Redesigning a nanobody against a bacterial nucleoside 2-deoxyribosyltransferase

The surface that this nanobody covers lies mostly along a helical stretch near the C-terminus of its target, a bacterial nucleoside 2-deoxyribosyltransferase, and takes in a little of the neighbouring strands and loops. All structures and outcomes here are model predictions, and none has been checked by experiment.

Target sequence: MKTIYKSPEEISKRDKNKPSIFLAGSIEMNKAIDWQSNCEEKLSDQYTIFNPRRKSWDSSWEQKIENPDFKAQVLWELNALEESDIIIMYFAEDTKSPISLLEFGLYAKSKKMKVVVDKAFWRKGNIDIVCEKYGIEQFDNLDILINSLIKRNQIKENQEVL

Starting nanobody: QVQLQESGGGLVQAGGSLRLSCAGSGRTLSDFNMAWFRQAPGKEREFVSSIKRSDGSTVYRDSVKGRFTIARDNAANAVYLQMNSLKPEDTAVYYCAALDVEEDMLYWGQGTQVTVSS

Here is the predicted structure of the unmutated complex.
């Protein structure tokens, strides 16, 4: 069964009995392996992954509602955010991440967001305060977040094996 | 919010026994799937045992089956790990964990050191 969905693949075809994670957050440019790919590798055995980072992304798109390709991408992302059981939200220090900040605000009250914000991220203070106010779970780094999701599954799966 | 405090760790000779306790405050531990994990130096934190909130069913990692027993005491708001026939390879920091399945929140204690001398 397919466990990783990338824009524009149809997420309605997923195994809905498996919990799903949307990979929200920064698009860092200076890493050999992007953080979304690392999450896919470590979590796709246990979770269905919605990854908005496309193989065929065309950065030359006009980012306007009149551009059908751009609009379709944004709608895919909004649908995947809504359909996911868990949102991983990562803010990388070398980015401004305006769309990630928008999505953070849209889902701050959802109770499904799990946040990593790099220490030097330019708006870390606002992120920390919002997370504290709404009880949003924060982690010191992505490895800790990933390992926590794996351990939760061990506690749930092991207790459900009768 | 729930706070978890482990106790009962210490130094013990191989073949000996220890009983770890995990006291909860802020919320009743009956609301959680409860678990014990352990972490030896230089290794990843590993699952040891769990007890389900709904029916009290228990699970153990294979290497501790028959030697370790997890138990829940709702009146004391605590979970215990009875560790018998201890081996040097059981040496680790033991962590209590509480999983709120409905909110998908995982809470940890600060850990208690268990050292088994040969």
């Amino acid at each position: 069964m397919k466990t990783i969905y990338k824009s524009p693949e149809e997420i309605s075809k997923r195994d809905k009995n498996k919990p799903s994670i949307f990979l929200a957050g920064s698009i860092e440019m200076n890493k050999a392996i992007d953080w979304q790919s690392n999450c896919e590798e470590k979590l796709s055995d246990q979770y269905t992954i919605f990854n908005p980072r496309r193989k065929s992304w065309d950065s030359s798109w006009e980012q306007k509602i009149e551009n059908p390709d751009f609009k379709a991408q944004v709608l895919w992302e909004l649908n995947a955010l809504e359909e996911s059981d868990i949102i991983i939200m990562y803010f990388a220090e070398d980015t401004k991440s305006p769309i990630s900040l928008l999505e953070f605000g849209l889902y701050a009250k959802s109770k499904k967001m799990k946040v990593v914000v790099d220490k030097a991220f330019w708006r870390k203070g606002n992120i920390d305060i919002v997370c504290e106010k709404y009880g949003i779970e924060q982690f010191d780094n992505l490895d800790i977040l990933i390992n926590s999701l794996i351990k939760r599954n061990q506690i749930k799966e092991n207790q459900e094996v009768l | 919010q729930v706070q978890l405090q482990e106790s009962g760790g210490g130094l013990v000779q191989a073949g000996g026994s220890l009983r770890l306790s995990c006291a909860g405050s802020g919320r009743t531990l009956s609301d959680f799937n409860m678990a014990w994990f352990r972490q030896a130096p230089g290794k990843e934190r590993e699952f040891v045992s769990s007890i389900k909130r709904s029916d009290g069913s228990t699970v153990y990692r294979d290497s501790v089956k028959g030697r370790f027993t997890i138990a829940r005491d709702n009146a004391a708001n605590a979970v215990y790990l009875q560790m018998n026939s201890l081996k040097p390879e059981d040496t680790a920091v033991y962590y209590c964990a509480a999983l709120d399945v409905e909110e998908d929140m995982l809470y940890w204690g600060q850990g208690t050191q268990v050292t088994v001398s040969s």

Residues are numbered sequentially along each chain, not by an antibody scheme. Each design is made from the best one so far, called the parent, and its replacements are kept only if it ranks better.

The binder's Asp55, in CDR2, has no steady contact with the target. What happens when D55Y puts an aromatic ring there?

Result: The design ranks worse. Tyr55 finds no steady contact either, and the nanobody settles in a different pose. The contacts do not explain the loss.

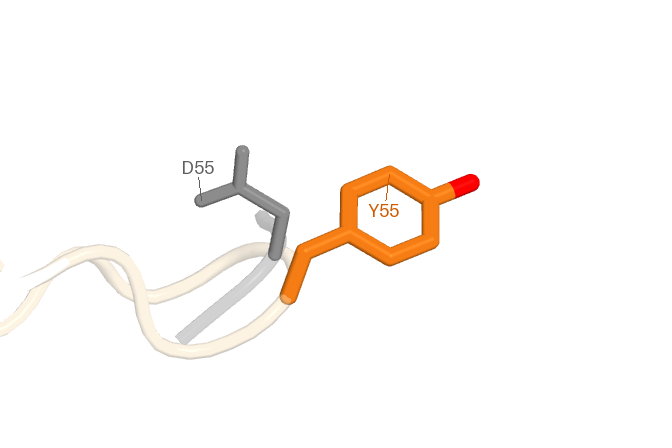
D55Y has no target residue near enough to draw; in these close-ups the old side chain is gray, the new one orange and target residues blue. Throughout, dashed lines are the polar contacts of just the one model drawn; the description keeps to bonds found in a majority of the models.

Val101, in the binder's CDR3, only grazes the target's Lys156. How does the longer, polar side chain of V101Q fare?

Result: It is predicted to bind worse. Gln101 hydrogen-bonds to the backbone of the target's Asp94 and rests against Asp94 and Thr95, but the pose shifts and the binder's Val59 loses its contact with the target's Asn158. The new bond may come at the expense of the fit along the helix.

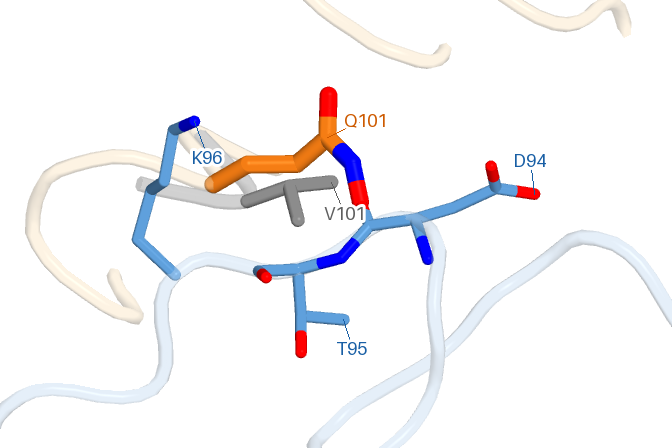
V101Q with the target's Asp94, Thr95 and Lys96.

The binder's Arg53, in CDR2, makes no lasting contact, while its Leu99, in CDR3, lies against the target's Arg152, Ile155 and Lys156. What does R53H/L99P do?

Result: The pair is predicted to be harmful. The nanobody adopts another pose, with Pro99 against the target's Met29 and His53 still without a partner. Proline probably cannot cover the helix as leucine does, though the two replacements cannot be judged separately.

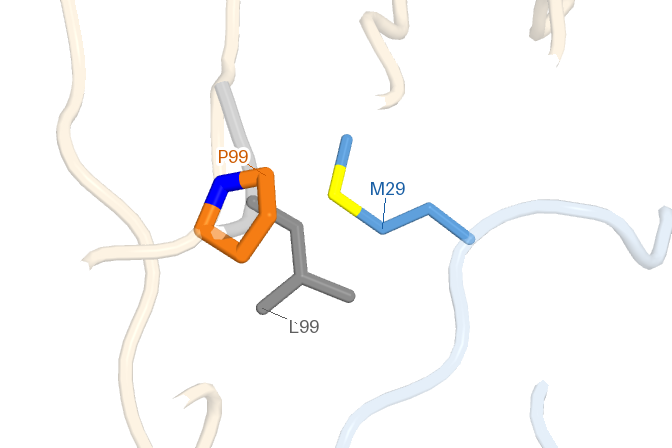
L99P with the target's Met29.

Leu106, in the binder's CDR3, leans on the target's Arg152. What comes of L106E, which puts a negative charge at this position?

Result: The design ranks about the same, so the parent stays. Glu106 does form a salt bridge, but with the target's Arg53, in a different pose where it also touches the target's Ile27 and Met29. A similar rank can hide quite another interface.

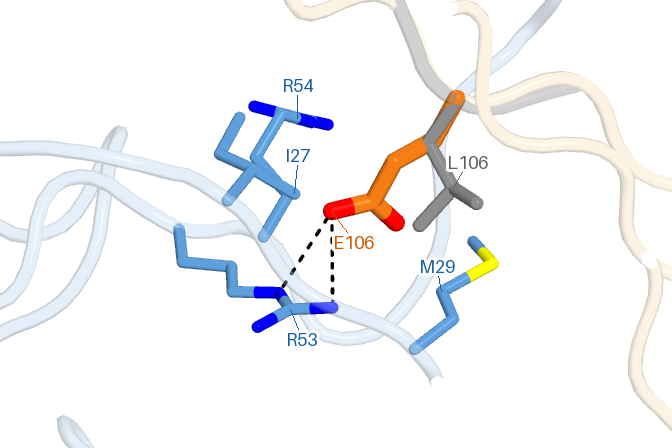
L106E with the target's Ile27, Met29, Arg53 and Arg54.

Next door in CDR3, Met105 rests against the target's Glu137. How does M105I, hydrophobic like the original but branched, compare?

Result: It ranks far worse, and no reliable pose emerges. Isoleucine is shorter and branches next to the backbone, so it may lack the reach and flexibility that this spot needs.

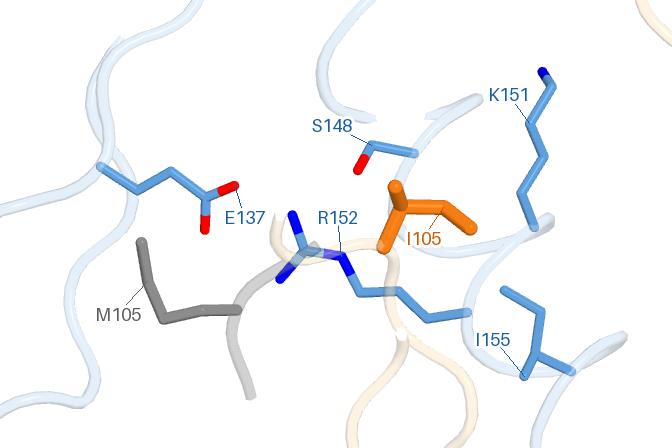
M105I with the target's Glu137, Ser148, Lys151, Arg152 and Ile155.

The binder's Asn33, in CDR1, brushes the target's Ile155, and its Ser50, in CDR2, has no steady contact. What follows when N33S/S50W shrinks one and enlarges the other?

Result: The design is predicted to bind far worse and cannot be placed on the target with confidence. Tryptophan may be too bulky to fit beside the end of the helix, but the serine at position 33 could also contribute.

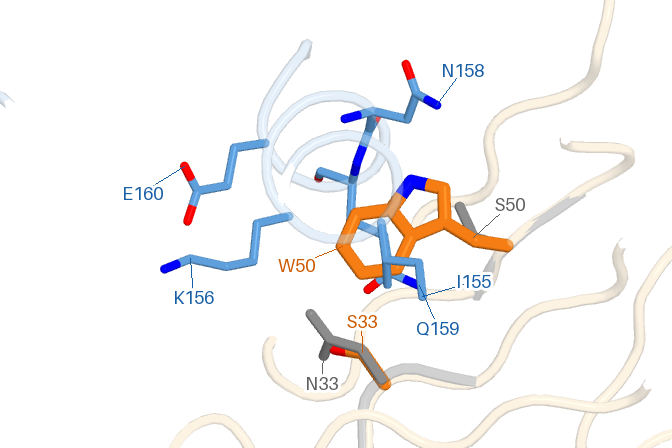
N33S/S50W with the target's Ile155, Lys156, Asn158, Gln159 and Glu160.

In the binder's CDR3, Val101 grazes the target's Lys156 and Glu103 just reaches the target's Lys111. What is the effect of V101I/E103H, which adds a methyl group to one and takes the negative charge from the other?

Result: The pair is predicted to be helpful, and this design becomes the parent. Neither Ile101 nor His103 holds a steady contact with the target, so the contacts leave the gain unexplained, and neither replacement can be credited alone.

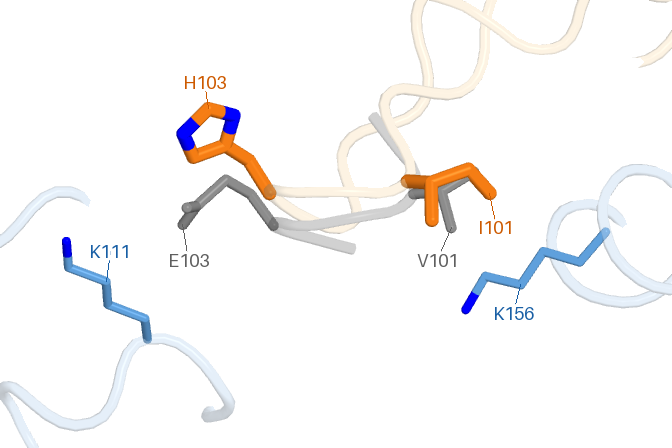
V101I/E103H with the target's Lys111 and Lys156.

In this parent, the binder's Asn33 lightly touches the target's Ile155 and Lys156. How does N33I, a hydrophobic residue in place of an amide, perform in CDR1?

Result: It is predicted to bind better and joins V101I/E103H in the new parent. Ile33 packs against the target's Ile155. Elsewhere, the binder's Ser50 gains backbone and side-chain hydrogen bonds to the target's Gln159 and its Lys52 settles against that same residue, while its Arg45 loses contact with the target's Lys151. Pairing the two isoleucines probably buries greasy surface and seats CDR2 closer to the end of the helix.

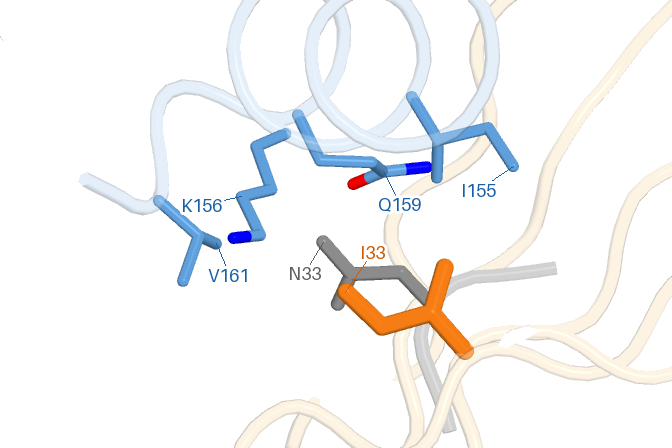
N33I with the target's Ile155, Lys156, Gln159 and Val161.

The binder's Ser57, in CDR2, now makes a backbone hydrogen bond to the target's Gln159, and its Met105 still lies against the target's Glu137. Where does S57Q/M105P lead?

Result: The design ranks far worse, with no trustworthy pose. Proline removes methionine's reach and constrains the CDR3 backbone. That is a plausible cause, since isoleucine also fares badly there, but Gln57 may share the blame.

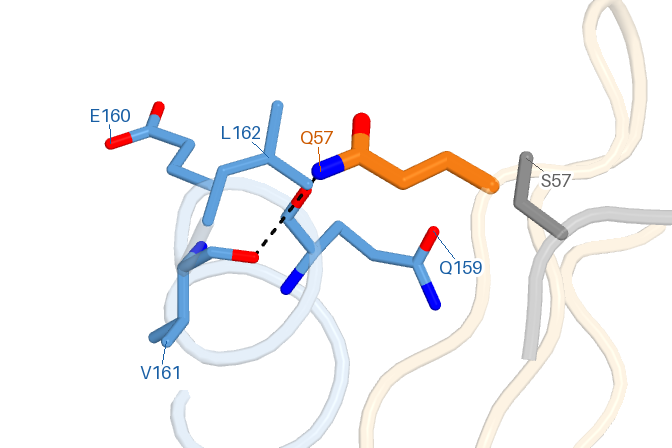
S57Q with the target's Gln159, Glu160, Val161 and Leu162.

The binder's Leu106 continues to lean on the target's Arg152. What does L106E do in the present parent?

Result: Here it is predicted to bind far worse. The pose changes again, with Glu106 against the target's Ile27 and Met29, a salt bridge to the target's Arg53 and a backbone hydrogen bond to the target's Trp57. This alternative arrangement matches the starting design but apparently cannot compete with an improved fit on the helix. The verdict on a replacement depends on its parent.

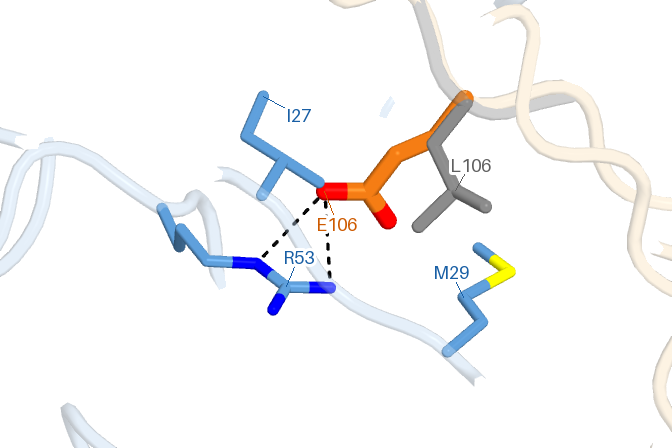
L106E with the target's Ile27, Met29 and Arg53.

The binder's Asp104, in CDR3, forms salt bridges with the target's Lys114, Arg152 and Lys156, along with backbone hydrogen bonds to Lys114 and Arg152. The binder's Ser57 has its bond to the target's Gln159. What if S57R/D104K makes both positions positive?

Result: The pair is predicted to be very harmful, and the model finds no convincing pose. Lys104 would bring a positive charge into a positive cluster, so repulsion is a likely reason, although the effect of Arg57 is not isolated.

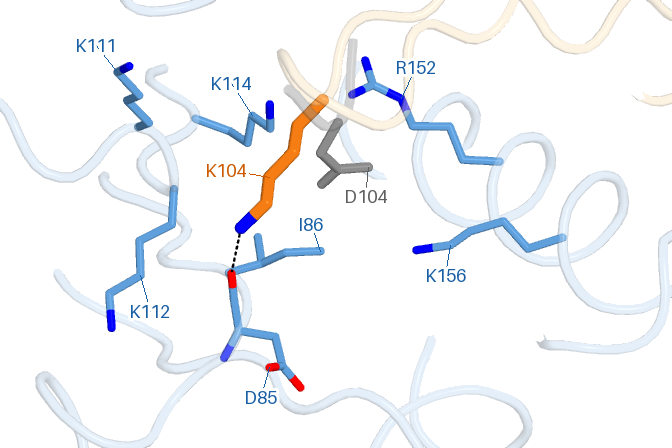
D104K with the target's Asp85, Ile86, Lys111, Lys112, Lys114, Arg152 and Lys156.

With the binder's Ser57 bonded to the target's Gln159 and its Leu106 against the target's Arg152, how does S57Y/L106I, a ring at one position and an isomer at the other, turn out?

Result: It ranks far worse. In a different pose, Tyr57 has no steady contact, while Ile106 lies against the target's Ile27 and Met29 and makes a backbone hydrogen bond to the target's Ser59. Glutamate at position 106 ends up in the same region, which suggests that leucine's shape helps hold the nanobody on the helix. The tyrosine may matter too.

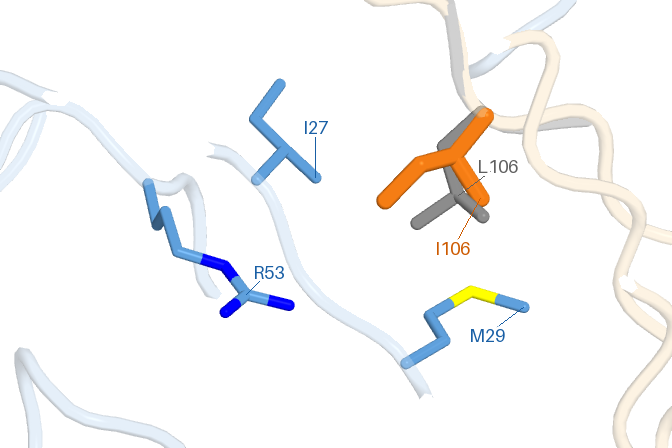
L106I with the target's Ile27, Met29 and Arg53.

Val59, in the binder's CDR2, packs against the target's Asn158 and Gln159, and the binder's Asp104 pairs with the target's Lys114, Arg152 and Lys156. V59T/D104E roughly keeps the shape of the first and the charge of the second; what is the outcome?

Result: The design is predicted to bind far worse, and its placement is uncertain. Glutamate's extra carbon may push the charge out of register with the cluster, or threonine's hydroxyl may spoil the packing at position 59. The two explanations cannot be separated.

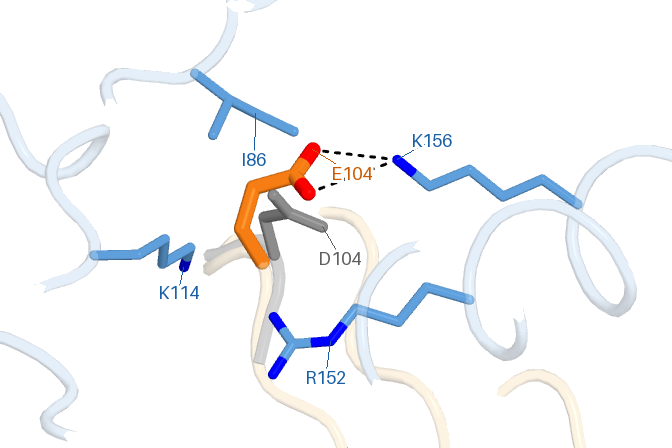
D104E with the target's Ile86, Lys114, Arg152 and Lys156.

The binder's Leu99 sits against the target's Arg152, Ile155 and Lys156. How does the long, charged side chain of L99R do there?

Result: This replacement is predicted to be very harmful, leaving no dependable pose. Leucine can pack on Ile155 and the hydrocarbon stems of its basic neighbours, whereas arginine probably disturbs that packing and is repelled by their charges.

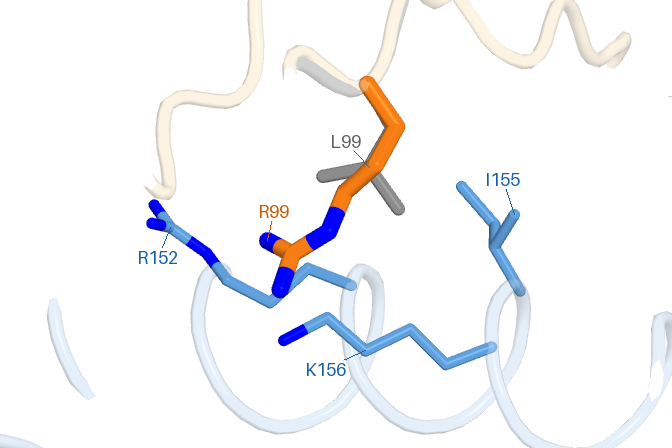
L99R with the target's Arg152, Ile155 and Lys156.

The binder's Leu99 and Leu106 both touch the target's Arg152, and Leu99 also covers Ile155 and Lys156. What happens when L99K/L106E gives the two leucines opposite charges?

Result: The design ranks far worse and has no credible pose. L106E is already damaging by itself in this parent, and Lys99 probably meets the same difficulty as arginine. Nothing suggests that the charges compensate for each other.

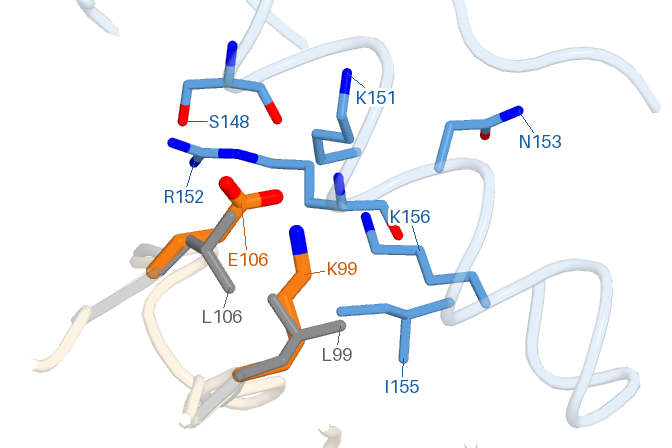
L99K/L106E with the target's Ser148, Lys151, Arg152, Asn153, Ile155 and Lys156.

The best design overall carries N33I/V101I/E103H. It ranks far better than the starting nanobody, and its interface is predicted with moderate confidence.

Final nanobody: QVQLQESGGGLVQAGGSLRLSCAGSGRTLSDFIMAWFRQAPGKEREFVSSIKRSDGSTVYRDSVKGRFTIARDNAANAVYLQMNSLKPEDTAVYYCAALDIEHDMLYWGQGTQVTVSS

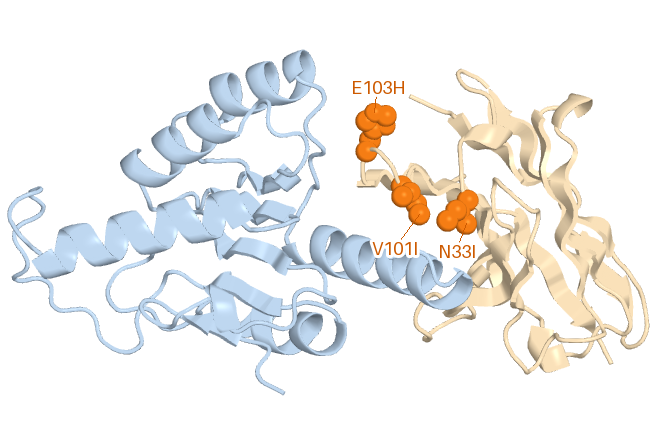
The whole final complex, with the target pale blue, the binder pale orange and the side chains that differ from the start as orange spheres.

The predictions favor a binder that covers the target's Ile155 and the neighbouring helix with hydrophobic side chains. In the binder, Ile33, Ala35, Phe37 and Leu99 gather around that residue, and Ile33 is the one replacement that helps when made alone. Framework aromatics extend the cover, with Phe37 and Trp108 on the target's Lys151 and Phe47 on its Gln154 and Asn158.

In CDR3, the predictions favor aspartate at position 104, facing the target's Lys114, Arg152 and Lys156, flexible methionine at 105 against its Glu137, and leucine at 106 against its Arg152. Ile101, which packs on the target's Val161 in the final model, and His103 are supported only as a pair. In CDR2, small serines at 50 and 57 hydrogen-bond to the target's Gln159, with the binder's Lys52 and Val59 packing alongside, though none of these positions is varied alone.

The predictions argue against positive charge at binder positions 99 and 104, proline at 99 or 105, glutamine at 101, glutamate at 106 and bulky residues at 50 or 57, with the caution that several of these appear only in pairs. Even conservative replacements at 104 to 106 occur in designs that rank far worse, so this stretch appears to need the right shape as well as the right chemistry.